# Reading a nanobody interface with a PIN domain protein

The starting design is a nanobody set against a PIN domain-containing protein from Phyllobacteriaceae.

Target sequence: MPLAVDTNVLARALVDDGSEQAAESRRCMIANEIYVPDSVLLETEWVLRSRLKLSREEINALFAGLLSVPSTTFENKRRMADVVVAHKEGLDFADALHLHSAKGCDAMLTYDEEFIRRSRKIAGATPVRKP

Starting binder: QVQLQESGGGLVQAGGSLRLSCAASGSSPRINAMGWYRQAPGKQRELLASIIGLGTIVYADSVKDRFTISRDNAKNTVYLQINSLKPEDTAVYYCNSGDYSDLDGADEYWGQGTQVTVSS

The predicted pose of the binder on its target:
């Protein structure tokens, strides 16, 4: 039976600051099958970027590492791998998640010009355009 | 409050090596990440290497074969060994750190920078 993690548990496991909370989070994630909801991963990215001031490259490396842990599961692991690649290629993490969650749709609609422009670099992705 | 002081820059011939140091001082006992950036004239500042928390290490693809980051926790010092230097590595090298007490926020700190000049 997998255990789901909340954002603060995941953030502490990813960024081990030497605290007891970090040690507990890491021990729990090692000893169990862990489920990470997409919403938790999205919020964790925001915490890492906005609160902890980590760079795109640092966050990308942490998430790529998380994907490599066999006992960690996601809503769709292949989709999340694609999200991590798109993020490395320059999409904001949220945009990458939205884009790959819309697989099978005719288009992703947005007013965000940067999202439109950056999505063109992502091979095989759902077309992104204005309404 | 954290203060960062870089050292170890200078003039070196192509193919040579330097070891940059960044000493952290101040009142904070913990640092989320410490890293090295560089900025060449007219270019954007770019991440070279970072140590996140207690041990996850990130390298930029452009330097991962030639640069090595390490940390001496007892001295609160982060090092960047830069090998096989090329004229293109000429830049000001900056140390960066984040500092926090929990997940609610962090202050970001930058050093003054140390010049590395690689002659052909």
């Amino acid at each position: 039976m997998p255990l789901a993690v909340d954002t603060n548990v995941l953030a502490r496991a990813l960024v081990d600051d030497g605290s007891e909370q970090a040690a507990e989070s890491r021990r729990c994630m090692i000893a169990n099958e862990i489920y990470v909801p997409d919403s938790v991963l999205l919020e964790t990215e925001w915490v890492l970027r906005s609160r902890l001031k980590l760079s795109r490259e640092e966050i990308n490396a942490l998430f790529a590492g998380l994907l490599s842990v066999p006992s960690t599961t996601f809503e769709n692991k292949r989709r999340m791998a694609d999200v991590v690649v798109a993020h490395k290629e320059g999409l904001d993490f949220a945009d990458a998640l939205h884009l790959h969650s819309a697989k099978g749709c005719d288009a992703m609609l947005t007013y965000d010009e940067e999202f439109i422009r950056r999505s063109r670099k992502i091979a095989g992705a759902t077309p992104v355009r204005k309404p | 409050q954290v203060q960062l002081q870089e050292s170890g820059g200078g003039l070196v011939q192509a193919g040579g090596s330097l070891r940059l140091s960044c000493a952290a001082s101040g009142s904070s006992p913990r640092i989320n990440a410490m890293g090295w950036y560089r900025q060449a004239p007219g270019k954007q500042r770019e991440l070279l290497a970072s140590i996140i928390g207690l041990g996850t290490i990130v390298y930029a693809d452009s330097v991962k074969d030639r640069f090595t980051i390490s940390r001496d926790n007892a001295k609160n010092t982060v090092y960047l060994q830069i090998n096989s230097l090329k004229p293109e590595d000429t830049a000001v090298y900056y140390c960066n750190s984040g500092d926090y007490s929990d997940l609610d926020g962090a202050d970001e700190y930058w050093g003054q920078g140390t010049q590395v000049t690689v002659s052909s």

Numbering runs sequentially along each chain, without an antibody scheme. In the binder's CDR2 loop, Ser50 hydrogen-bonds to target Glu58, Ile52 rests on target Val15, Glu58 and Leu62, and Leu54 pairs its backbone with that of target Asp16. In CDR3, Tyr100, Leu103 and Ala106 gather around target Leu52, while CDR1's Arg30 forms a salt bridge with target Asp17.

All structures and effects here come from comparing computed models, not from measurement. Each variant changes the binder and is judged against the reference, the best design so far.

## Around the three loops

Should we expect Asp104→Tyr to boost binding? No, a decline is predicted. This CDR3 aspartate only grazes target Arg51, and with tyrosine the binder cannot be placed reliably, so contacts offer no explanation.

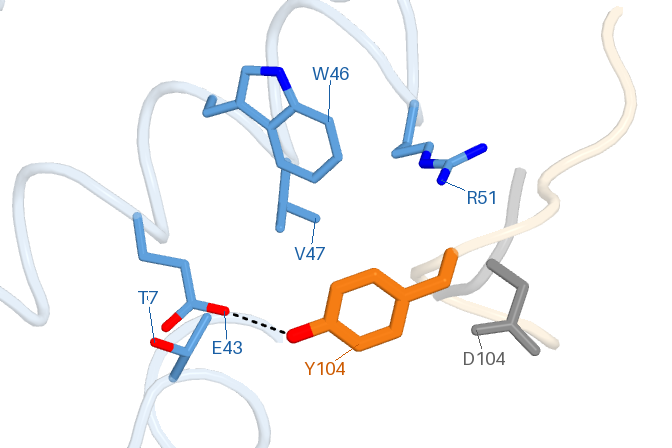
Asp104→Tyr near target Trp46, Val47 and Arg51, with the old side chain gray, the new one orange and target residues blue. Each close-up shows one of several predicted models, with close polar atoms joined by dashes; the text counts only contacts that most of the models share.

Is Ala33→Arg affinity-enhancing, affinity-reducing or neutral? Strongly enhancing, by prediction. Alanine in CDR1 scarcely reaches target Leu54 and Glu58, whereas arginine lies against the first and forms a salt bridge with the second. Its length and charge probably outweigh the loss of binder Arg30's bridge and binder Leu103's contact with target Leu52. This variant becomes the reference.

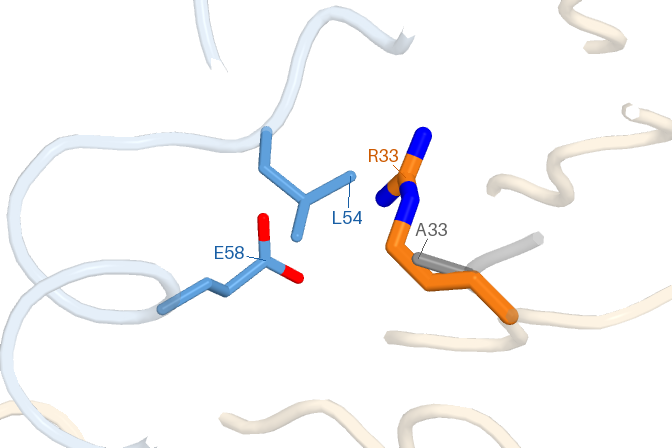
Ala33→Arg beside target Leu54 and Glu58.

Does Gly53→Leu tend to improve or spoil binding? It spoils predicted binding badly. The CDR2 glycine skims target Val15 and Asp16, and leucine merely brushes Asp16. The loop may need glycine's small size or backbone freedom.

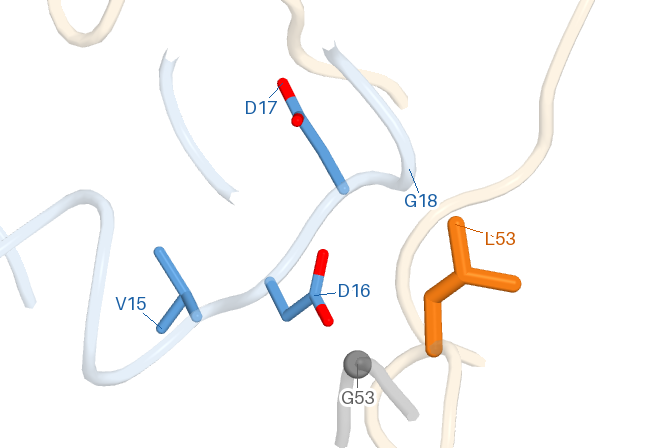
Gly53→Leu beside target Val15 through Gly18.

Does Gly98→Leu disrupt association with the target? No, modelled association is about the same. Glycine has no steady partner, and leucine reaches from CDR3 to target Lys53 and Leu54. Added contact does not always pay, and the reference keeps glycine.

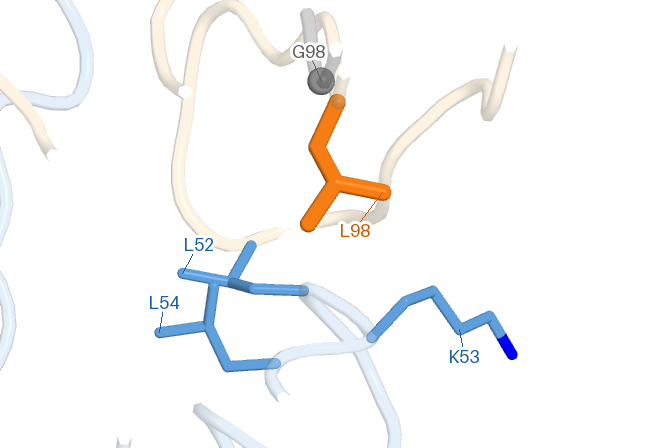
Gly98→Leu beside target Leu52, Lys53 and Leu54.

Would Gly53→Ala tighten or loosen the grip? Loosen it, the models predict. Alanine sits more closely on target Val15 and Asp16 than glycine does, but binder Ile52 loses target Val15. Even a methyl group seems to unsettle the loop.

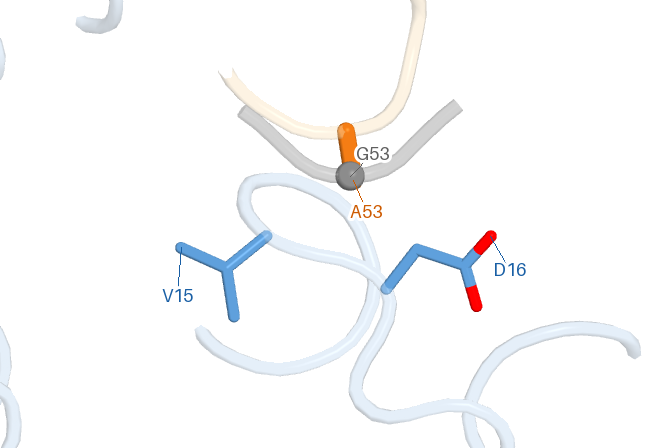
Gly53→Ala beside target Val15 and Asp16.

Suppose Tyr100→Trp is introduced: what happens to binding? It is expected to improve greatly. Tryptophan keeps tyrosine's contacts with target Val15 and Leu52, and adds packing and a hydrogen bond with target Asp17. Its broad ring and NH donor plausibly suit a nonpolar patch bordered by an acid. The reference now carries Arg33 and Trp100.

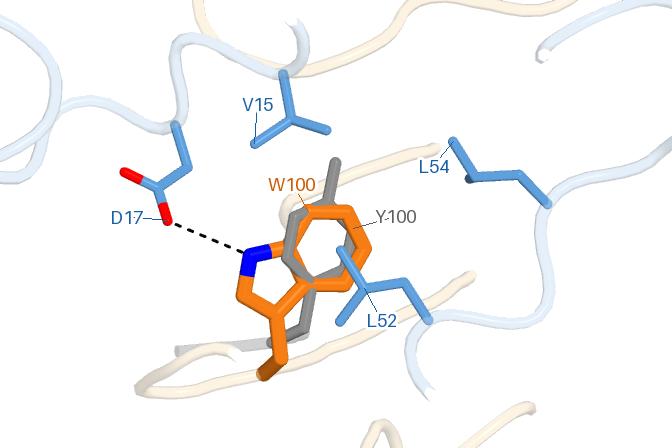
Tyr100→Trp among target Val15, Asp17, Leu52 and Leu54.

## CDR1 and CDR3, facing target Arg51 to Glu58

Is Arg33→His likely to boost binding? No, expect a steep decline. Histidine still touches target Leu54, but a hydrogen bond replaces the salt bridge to target Glu58. Binder Trp100 also loses its hydrogen bond, and binder Leu47 leaves target Glu57. A shorter, mostly uncharged side chain appears a poor substitute.

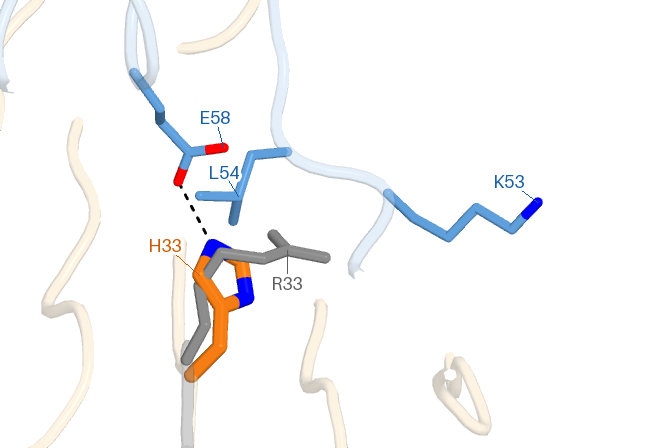
Arg33→His beside target Lys53, Leu54 and Glu58.

How should Arg33→Lys/Leu103→Phe/Gly105→Lys be classified? As strongly affinity-reducing, in the models. Lys33 preserves the bridge to target Glu58. Phe103 keeps target Ala11 and Arg12, trading Asn8 for Val15, Val47 and Leu52. Lys105 replaces a glycine that hardly meets the target and puts positive charge beside target Lys53, while binder Trp100 loses target Asp17. Repulsion may contribute, but no single change can be blamed.

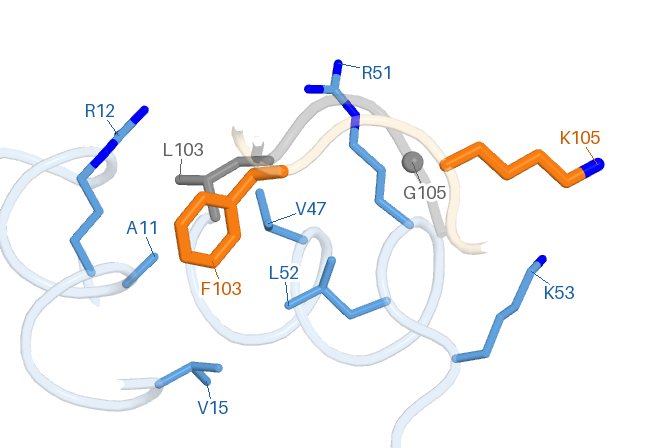
Leu103→Phe/Gly105→Lys with target Ala11, Arg12, Val15, Val47, Leu52 and Lys53.

Does Asp104→Asn improve binding or spoil it? By prediction, it seems to do neither. Both side chains only brush target Arg51, suggesting that the charge matters little here. The reference keeps aspartate.

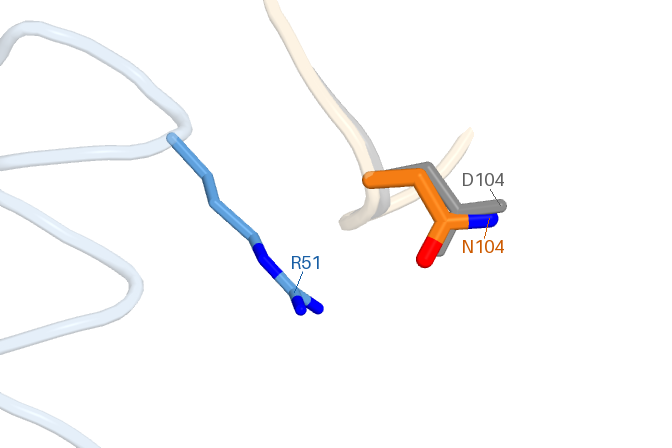
Asp104→Asn beside target Arg51.

## The backbone pairings at target Asp16 and Arg51

Does Leu54→Ala/Asp102→Glu/Ala106→Leu disrupt association? Yes, computed association suffers greatly. Binder Ala54 still touches target Asp16 but loses the backbone bond to it and the contact with target Gly18. Glu102 turns a glancing contact with target Arg12 into a salt bridge, and Leu106 adds target Lys53 to alanine's partners. The lost CDR2 pairing is a plausible cost, though the changes are not separated.

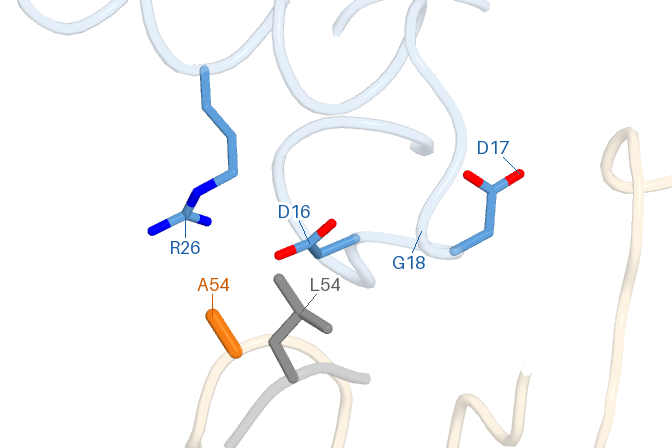
Binder Leu54→Ala with target Asp16, Asp17, Gly18 and Arg26.

Would Gly53→Gln/Asp104→Ser/Gly105→Pro tighten or loosen the grip? Loosen it sharply, as modelled. Ser104 and Pro105 stay at the fringe near target Arg51, like their predecessors. Gln53 leans on target Asp16, but binder Ile52 loses target Val15 and binder Leu54 loses its backbone bond. New contacts from binder Arg30 and Asn32 apparently cannot compensate.

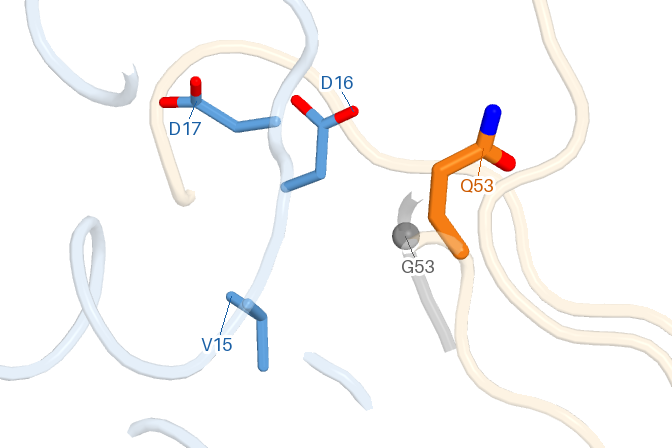
Gly53→Gln beside target Val15, Asp16 and Asp17.

Suppose Ala106→Ile is made alone: what happens? Predicted binding weakens. Isoleucine retains the backbone bond to target Arg51 and the contact with target Leu52, and adds target Lys53. Elsewhere, binder Asp102 gains a bridge to target Arg12, and binder Val58 replaces Leu47 against target Glu57. These contacts do not explain the decline.

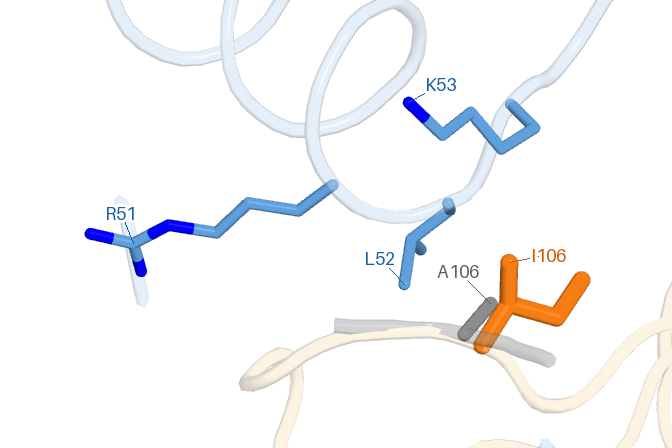
Ala106→Ile beside target Arg51, Leu52 and Lys53.

Should we expect a boost from Gly53→Met/Leu54→Met/Ala106→Tyr? No, a large decline is predicted. The methionines only skim target Leu14 to Asp16, and Tyr106 rests on target Leu52 and Lys53. The backbone bonds to target Asp16 and Arg51 both disappear, which probably leaves the two loops poorly anchored.

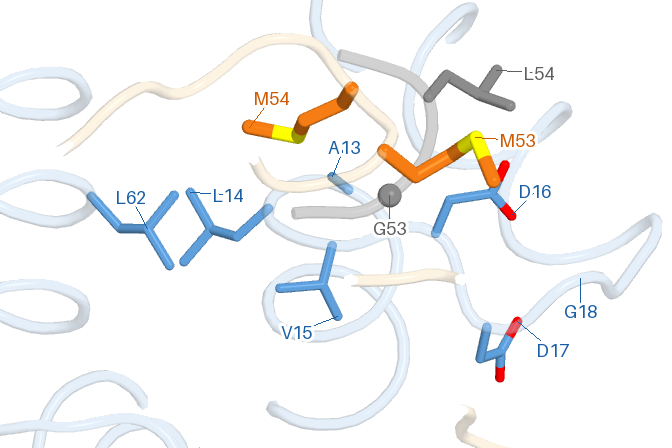
Gly53→Met/Leu54→Met with target Ala13 through Gly18 and Leu62.

## CDR2, facing target Leu14 to Gly18

Is Asn32→Ser/Gly53→Thr/Gly105→Ser enhancing, reducing or neutral? It strongly reduces predicted affinity. Ser32 gives up a faint touch on target Asp17, while Thr53 and Ser105 make only light contact, as the glycines do. Binder Leu54 and Trp100 lose their hydrogen bonds. This fits a need for glycine at 53 without isolating it.

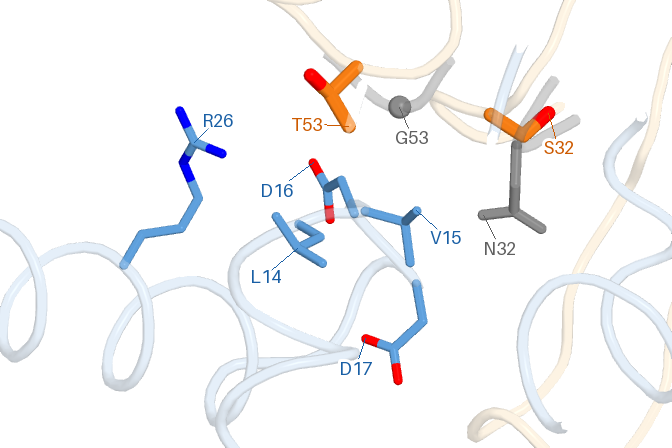
Asn32→Ser/Gly53→Thr with target Leu14 through Asp17 and Arg26.

Does Gly55→Arg/Thr56→Asn/Gly98→Leu tend to improve or spoil binding? It improves modelled binding. Where glycine has no steady partner, Arg55 forms a salt bridge with target Asp16 and lies against target Arg26 despite their like charges. Asn56 firms up threonine's faint contact with target Leu62 and hydrogen-bonds to the backbone of target Leu14. Leu98 again meets target Lys53 and Leu54, and the backbone of binder Ala106 gains a hydrogen bond to that lysine. Since Leu98 alone is neutral in an earlier reference, the CDR2 pair may matter more, but the credit remains unassigned. All three changes are kept.

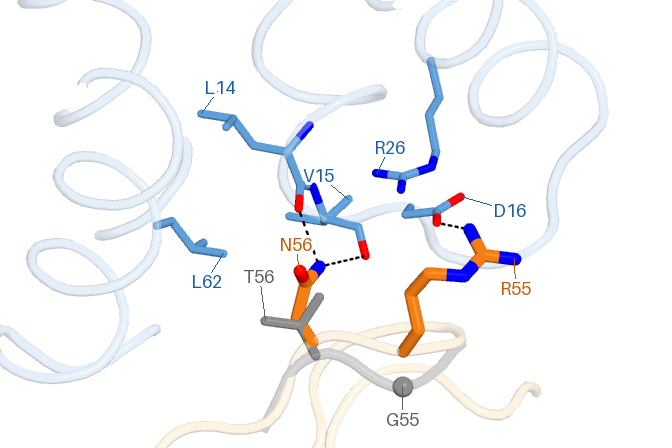
Gly55→Arg/Thr56→Asn with target Leu14, Val15, Asp16, Arg26 and Leu62.

## The whole interface

The best design carries Ala33→Arg/Gly55→Arg/Thr56→Asn/Gly98→Leu/Tyr100→Trp. Its interface is confidently modelled, and it is predicted to bind far better than the start.

Final binder: QVQLQESGGGLVQAGGSLRLSCAASGSSPRINRMGWYRQAPGKQRELLASIIGLRNIVYADSVKDRFTISRDNAKNTVYLQINSLKPEDTAVYYCNSLDWSDLDGADEYWGQGTQVTVSS

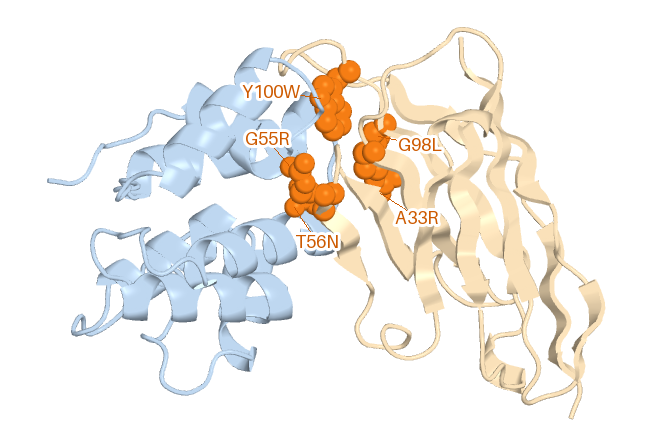
The final complex, with the target pale blue, the binder pale orange and side chains that differ from the start as orange spheres.

The predictions most clearly favor a long, positive arginine at binder position 33, facing target Glu58, and tryptophan at 100, covering target Val15 and Leu52 while bonding to Asp17. Arg55, Asn56 and Leu98 are supported only as a group. Around these, the favored binder keeps polar Ser50, nonpolar Ile52, and the backbone pairings of its Leu54 and Ala106.

The predictions also favor glycine at binder position 53 and a small alanine at 106. Position 104 accepts aspartate or asparagine but disfavors tyrosine. Histidine at 33 is best avoided, as, more tentatively, are positive charge at 105 and added bulk that costs a backbone hydrogen bond.